Redesigning a nanobody against an anticodon-binding domain

The starting design was a 125-residue nanobody that sat against the strands and flanking helices of a bacterial anticodon-binding domain-containing protein, mainly through its third binding loop, CDR3. All structures and binding effects described here were computed, and none were measured.

Target sequence: MSGLLDFLLEHYAGKFPVWLAPQQVAVLPISDRFAPYAGEVALKLKQNRVRVQVDERNEKIGKKIREAEMMRIPYMLGVGEKEMHENMLSVRRQGRGDAGILPVADFLKNIVAEISERKSVE

Starting nanobody: QVQLVESGGGLVQTGGSLRLSCAASGRTFSLYTMGWFRQAPGKEREFVSSIDLSSGSTFYANSVKGRFTISRDNAKNTVYLQMNSLKAEDTAVYYCAAKEFSTLLPSDREWYAYWGQGTQVTVSS

Folding the sequences together gives this model.
């Protein structure tokens, strides 16, 4: 599998389209107190066949971002206190820095559509 | 990956002005927001101002609103903090900071992944 992963990384210039990525989403709580909310978000994504991980470590958000980038994860979802209380996500797309703040339901709808349409990385 | 370098600090009299600069280098395309925090001796680091790099939206702490102006040079990865009508309570080390997410609360320092070394601002009577 590592040889196939290396081929895909070379072909896509290090940026997977979301439908091909081994891990599609990383949920990044900015502190461990938001891990339950991050887990709820991850559960909803998994229930819709999205490959997702949660970085529950008590680490700085910058390190979590860097490690998710090293893993070539297409989407990073930052969660902090106000995002948790308002059921929102801070969204970052790898390579573009395309940021936004979305309700959980809207992000879920968007990523499921992107996966099912097998869209290229843009 | 991103380096932030502040400049422009110094000694100024009450009522005076200073302009701080922060130059970003490295992987600057990943940054969403740049801003300023400050820390007076014996106090916690507090939010001063921020600017979103795509929208240009600005945010200010109440204690500086109307006196400080944040701006950016669109052609460079540099932000500025124009500080007018300075008061003794503005004395602090001023830190440039940057984050890689848009967030609901721009003042939450835990979101900021990158920090400069700081520049001292001293306001004397």
């Amino acid at each position: 599998m590592s040889g196939l992963l290396d081929f895909l990384l070379e072909h896509y210039a290090g940026k997977f389209p979301v439908w091909l990525a081994p891990q599609q989403v990383a949920v990044l709580p900015i502190s461990d107190r938001f891990a339950p909310y991050a887990g709820e978000v991850a559960l909803k994504l998994k229930q819709n066949r999205v490959r997702v991980q949660v970085d529950e470590r008590n680490e700085k958000i910058g390190k979590k971002i860097r490690e998710a980038e090293m893993m070539r994860i297409p989407y990073m979802l930052g969660v902090g206190e106000k995002e948790m209380h308002e059921n929102m996500l801070s969204v970052r797309r790898q390579g573009r820095g395309d940021a936004g703040i979305l309700p959980v339901a809207d992000f879920l709808k968007n990523i499921v559509a992107e996966i099912s349409e097998r869209k290229s990385v843009e | 990956q991103v380096q932030l370098v502040e400049s422009g600090g110094g000694l100024v009299q009450t009522g005076g002005s200073l302009r701080l600069s922060c130059a970003a280098s490295g992987r600057t395309f990943s940054l969403y927001t740049m801003g300023w925090f400050r820390q007076a001796p014996g106090k916690e680091r507090e939010f001063v101002s921020s600017i979103d790099l795509s929208s240009g939206s600005t945010f200010y702490a109440n204690s500086v609103k109307g006196r400080f102006t944040i701006s950016r040079d669109n052609a460079k990865n540099t932000v500025y903090l124009q500080m007018n009508s300075l008061k003794a309570e503005d004395t602090a080390v001023y830190y440039c900071a940057a984050k890689e997410f848009s967030t609901l609360l721009p003042s939450d320092r835990e979101w900021y992944a990158y920090w400069g070394q700081g520049t001292q601002v001293t306001v004397s009577s």

Numbering ran sequentially along each chain, without an antibody scheme. The binder's Phe101 lay against target Ile61, Ile65, Met76, Gly78, Ser90 and Arg92, while its Trp111 covered target Ile30, Gly78, Val79, Gly80, Glu83 and Ser90. Binder Leu104 rested on a neighbouring helix, and backbone hydrogen bonds tied the loop down. From CDR1, Arg27 formed a salt bridge with target Glu69.

The first step combined E100D and F101L. Glu100 had touched target Ile65 and made a backbone hydrogen bond to Arg92, and Phe101 had occupied its largely hydrophobic site. The variant was predicted to bind much more weakly, so the start remained the working design. No reliable pose emerged. Leucine may have filled the site poorly, though the shorter acid could also have contributed.

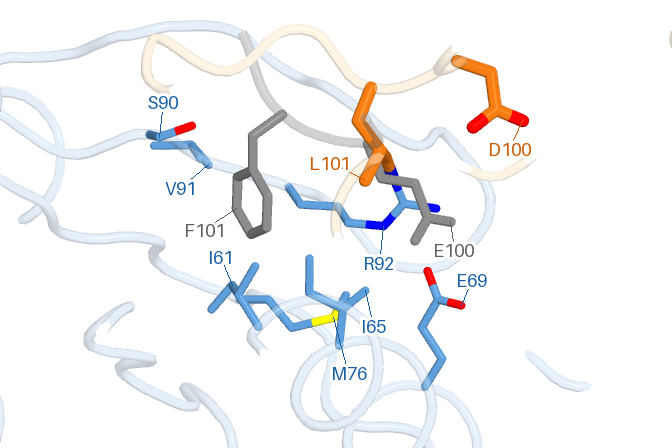
E100D and F101L near target Ile65, Met76 and Arg92, with old side chains gray, new ones orange and target residues blue. Each close-up shows one of several predicted models, with close polar atoms joined by dashes; the text follows the consensus of the predictions, so the two can differ.

Next came Y32H and R109E, at two positions without steady target contact. The pair came out ahead in the prediction and entered the working design. His32 now leaned on target Asp98, while Glu109 still made no lasting contact. The smaller polar ring may have suited that acidic neighbour, but neither change was tested alone.

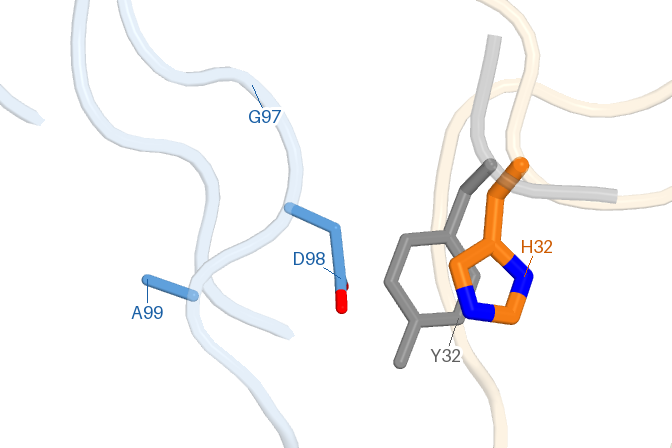
Y32H beside target Gly97, Asp98 and Ala99.

K99M and S102Q followed. Lys99 had no steady contact, whereas Ser102 touched target Ile101 and had backbone hydrogen bonds to target Ser90 and Asp98. The predicted effect was positive, and both changes were kept. Gln102 retained those contacts except the bond to Asp98, and Met99 made none. Elsewhere, binder His32 reached target Ala99, and target Arg92 traded its bond with binder Ser30 for packing and a salt bridge with binder Glu100. The benefit may therefore have been indirect.

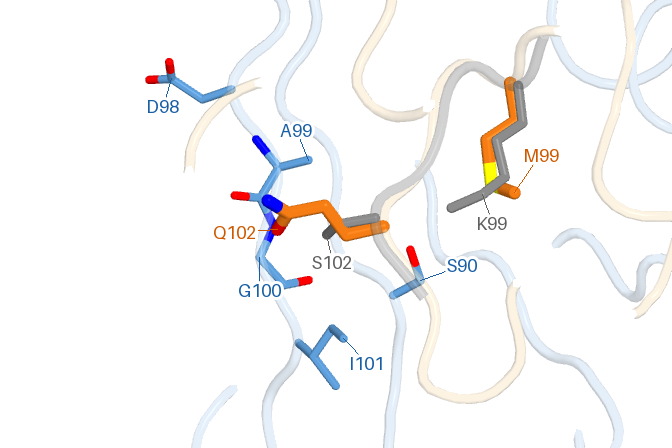
S102Q and K99M with target Ser90, Asp98 and Ile101.

F29Y and Y112N replaced a phenylalanine without steady contact and a tyrosine that grazed target Ile61. The variant was predicted to bind far worse and was dropped. It had no dependable pose, which such sparse contacts did not explain. Either original ring might have supported the binder's own loops.

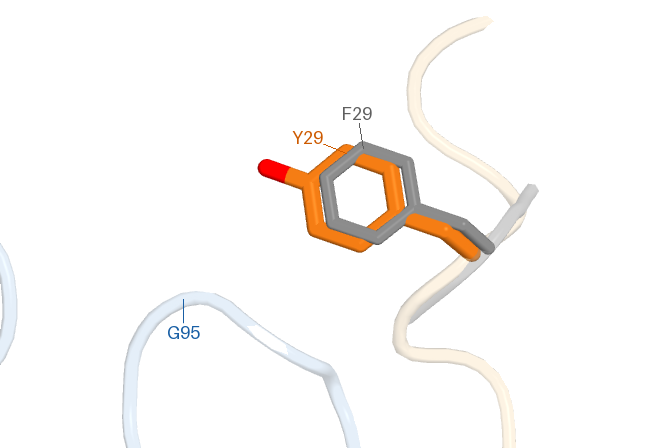
F29Y near target Gly95, overlaid on the earlier pose.

L105F and D108W altered a leucine that brushed target Lys82 and Glu83 and an aspartate near the like-charged target Glu81. This step came out far behind in the prediction and was discarded. The binder could not be placed with confidence, perhaps because the added bulk outweighed any relief from charge repulsion.

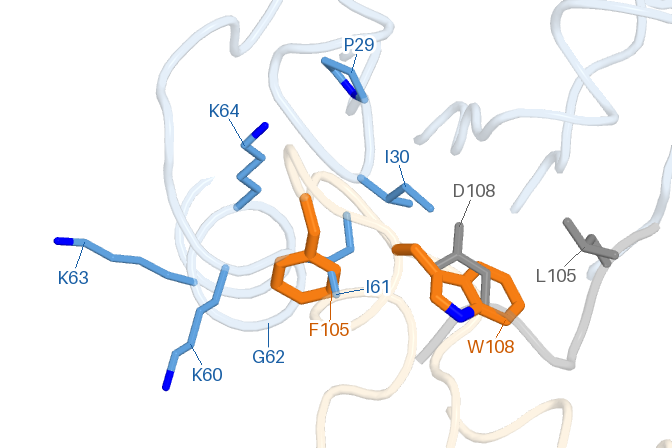
D108W and L105F overlaid on the earlier pose, with target Ile30, Lys60 and Ile61.

F101S and T103D changed the ring lying against target Ile61, Ile65 and Met76 and a threonine hydrogen-bonded to target Glu83. The predicted effect was strongly negative, and neither was kept. No clear pose formed. Serine probably left the hydrophobic site empty, and aspartate may have repelled Glu83.

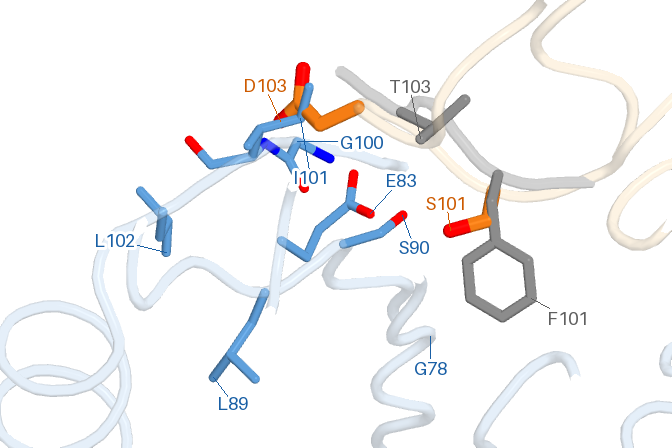
F101S and T103D overlaid on the earlier pose, with target Gly78, Glu83 and Ser90.

The next step paired E110N with W111Q. Both old residues touched target Ile30; Glu110 by now also formed a salt bridge with target Arg33, and Trp111 covered target Gly78 through Gly80. Predicted binding was much weaker, so the working design stood. The pose was uncertain. Glycines leave backbone exposed for a flat ring to lie on, and glutamine likely covered it poorly, although the lost charge may also have mattered.

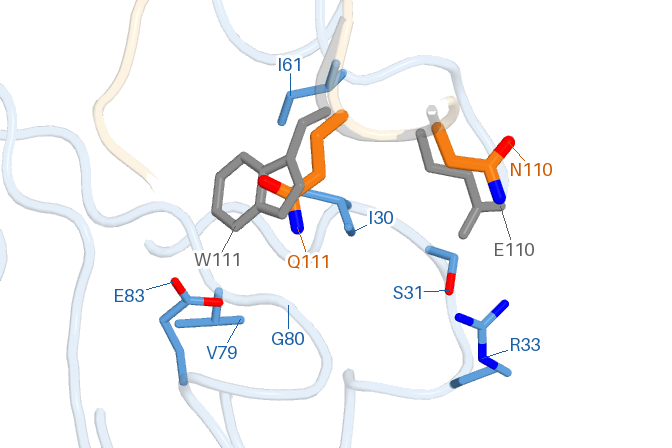
W111Q and E110N overlaid on the earlier pose, with target Ile30, Arg33 and Gly80.

R27H and H32Q both fell in CDR1. Arg27 had paired with target Glu69 while lying near the like-charged target Arg92, and His32 had touched target Ala99. The variant was predicted to bind about equally well and was not adopted. Neither new residue held a steady contact, suggesting that these interactions mattered little, or that reduced repulsion offset their loss.

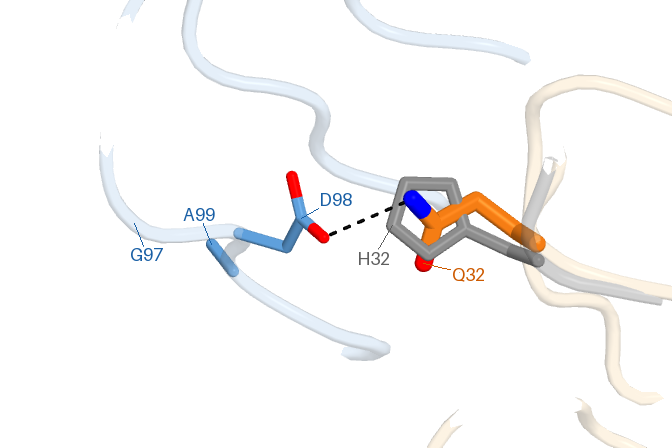
H32Q beside target Gly97, Asp98 and Ala99.

Then came E100L and L104Y. Glu100 had touched target Ile65 and paired with Arg92. Leu104 had nestled among target Lys82, Glu83, Glu86, Met88 and Ile101, with a backbone hydrogen bond to Glu83. The pair was predicted to bind far worse and was set aside. Leu100 kept Ile65 and made a backbone bond to Arg92 but no salt bridge, while Tyr104 lost both target glutamates. The missing charge, an oversized ring or both could have been responsible.

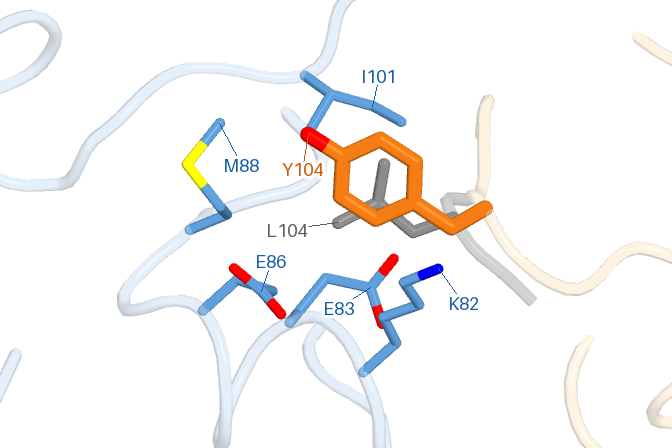
L104Y among target Lys82, Glu83, Glu86, Met88 and Ile101.

D108Q and W111N replaced the acid near target Glu81 and the ring over target Gly78 through Gly80. The variant fell far behind in the prediction and was dropped. Again there was no trustworthy pose. Since neutralising Asp108 should have eased repulsion, the missing tryptophan was the likelier cause.

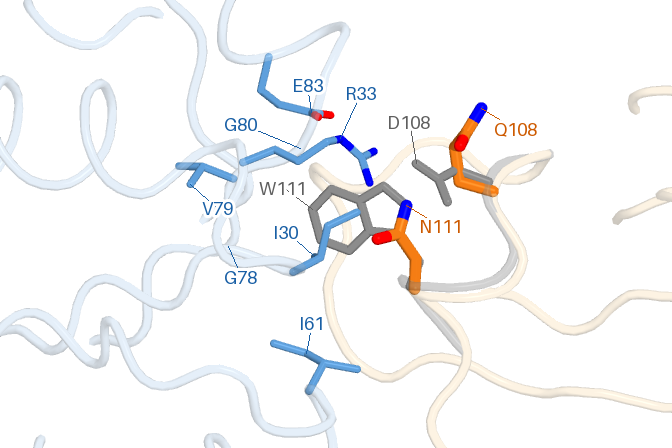
W111N and D108Q overlaid on the earlier pose, with target Ile30, Val79 and Gly80.

F101W and Q102R changed the ring beside target Ile65 and Met76 and the glutamine contacting target Ser90 and Ile101. The prediction came out about level, leaving the working design unchanged. Both residues kept the old contacts, with Trp101 adding target Leu28 and Leu77 and Arg102 adding target Ala99. The site apparently accepted a larger aromatic, but extra contacts did not ensure tighter predicted binding.

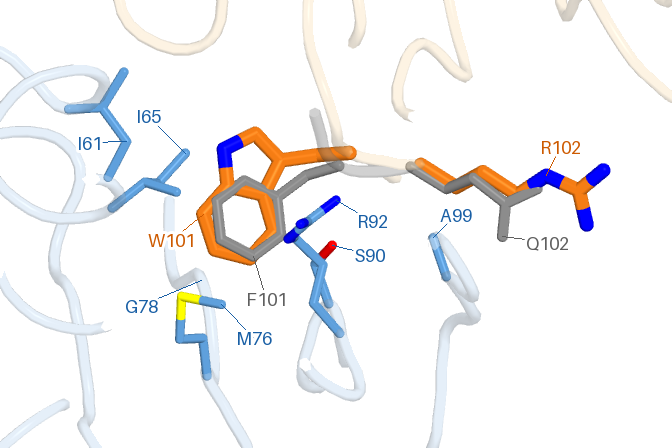
F101W and Q102R with target Ile65, Met76, Ser90 and Ala99.

W111G and Y112G involved the tryptophan against target Ile30 and Gly78 and the tyrosine that skimmed target Ile61. The predicted effect was large and negative, and the pair was rejected. No settled pose remained. Adjacent glycines probably both removed packing surface and loosened the loop.

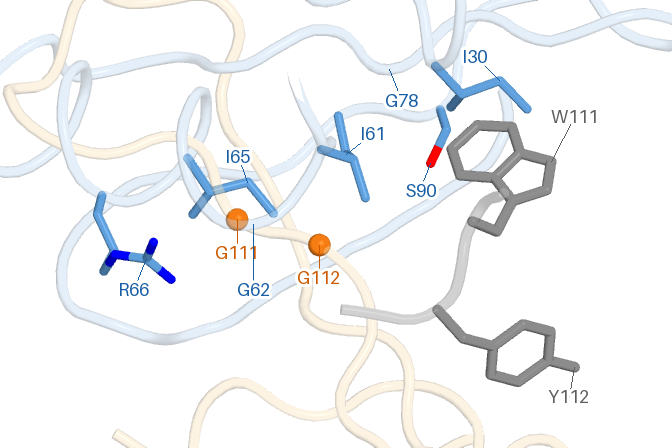
W111G and Y112G overlaid on the earlier pose, with target Ile30, Ile61 and Gly78.

F101Q and T103R revisited the ring in the hydrophobic site and the threonine bonded to target Glu83. This variant was predicted to bind much more weakly and was not kept. It lacked a reliable pose. Arginine could in principle have paired with Glu83, but polar glutamine was probably a poor substitute for the ring.

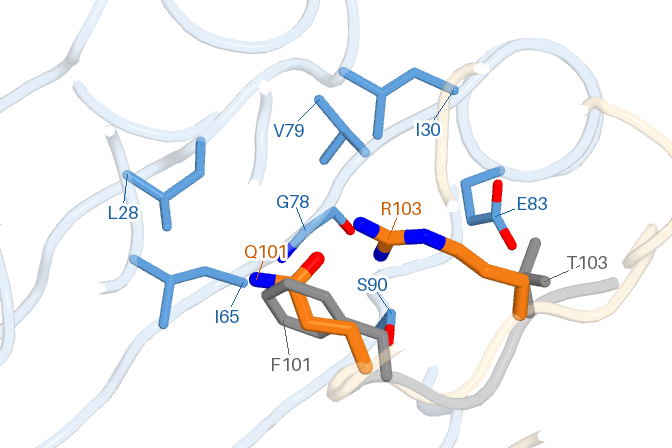
F101Q and T103R overlaid on the earlier pose, with target Ile65, Gly78 and Glu83.

T33S and D52E were conservative changes in CDR1 and CDR2, where neither old residue steadily touched the target. The variant was predicted to bind more tightly and became the working design. The new residues made no steady contact either, although binder Phe101 gained target Leu77. A subtle shift of the loops was possible, but the contacts gave no firm explanation.

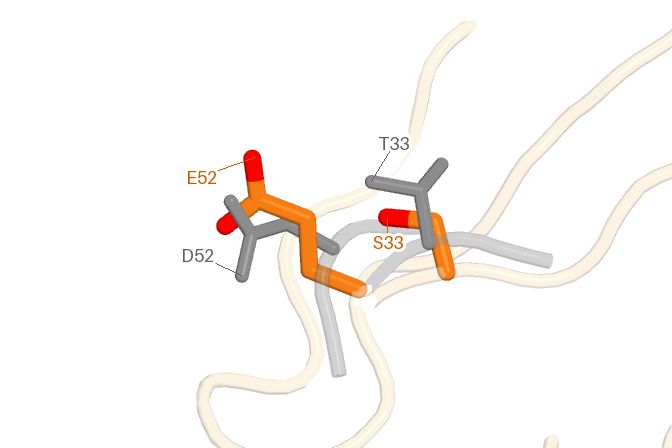
T33S and D52E, with no target residue close enough to draw.

H32W and E100W came next. His32 had touched target Ala99, while Glu100 lay against target Ile65 and Arg92 and now formed its salt bridge with target Arg66. The predicted effect was negative, and both were dropped. Trp32 kept Ala99, and Trp100 added target Met76 but lost the salt bridge. Charge may have been worth more here than hydrophobic surface.

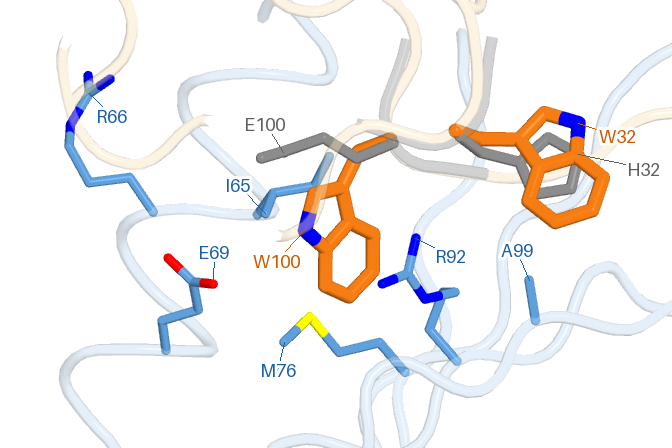
E100W and H32W with target Arg66, Met76, Arg92 and Ala99.

Q102H and A113L altered the glutamine contacting target Ser90 and Ile101 and an alanine that just reached target Ile61 and Gly62. The pair came out behind in the prediction and was discarded. His102 preserved the old contacts and Leu113 pressed on Gly62. Binder Asp108 gained a salt bridge to target Arg33, but binder Arg27 and Glu100 lost target Glu69 and Ile65 respectively, so the added bulk may have shifted the binder.

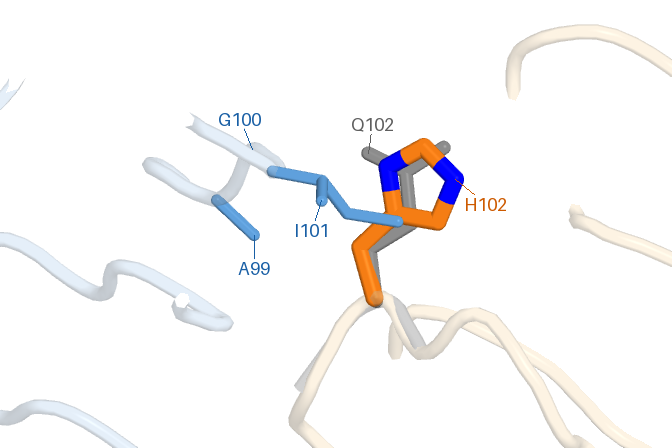
Q102H beside target Ala99, Gly100 and Ile101.

H32I and W111R replaced the histidine on target Ala99 and the tryptophan over target Gly78 through Gly80. The variant was predicted to bind far worse and was rejected. It could not be placed reliably. Flexible, charged arginine probably could not stand in for the broad ring, though Ile32 may have contributed.

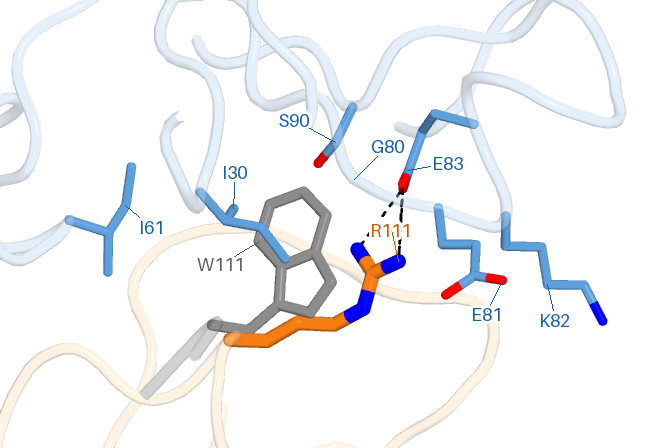
W111R with target Ile30, Gly80, Glu81 and Glu83.

The best design overall carried Y32H, T33S, D52E, K99M, S102Q and R109E. It was predicted to bind far better than the start, with a confidently modelled interface.

Final nanobody: QVQLVESGGGLVQTGGSLRLSCAASGRTFSLHSMGWFRQAPGKEREFVSSIELSSGSTFYANSVKGRFTISRDNAKNTVYLQMNSLKAEDTAVYYCAAMEFQTLLPSDEEWYAYWGQGTQVTVSS

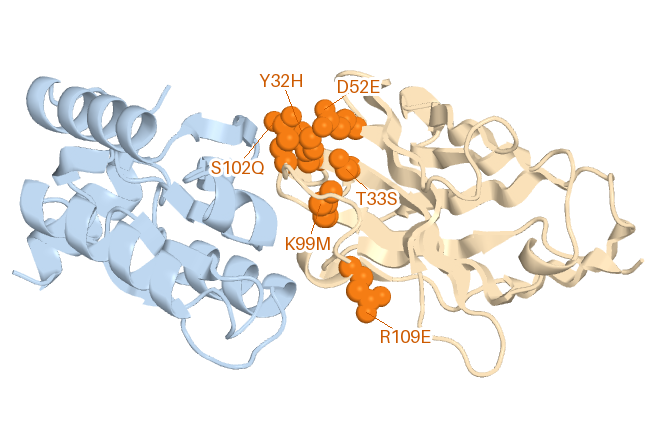
The final complex, with the target pale blue, the binder pale orange and side chains differing from the start as orange spheres.

For this target, the predictions favored an interface carried by CDR3: an aromatic at binder position 101, phenylalanine or tryptophan, for the hydrophobic site; tryptophan at 111 over target Gly78 through Gly80; and leucine at 104 against target Met88 and the adjacent helix. They also favored keeping glutamate at 100 near target Arg66 and Arg92, and threonine at 103 for target Glu83. Position 102 kept its backbone bond to target Ser90 with every side chain tried.

Because changes came in pairs, each preference remained an inference. The predictions argued against small or polar residues at 101, giving up the ring at 111, hydrophobic replacements at 100, and extra bulk at 104, 105, 108 or 113. The predicted gains came from changes around the anchoring residues that left those anchors intact.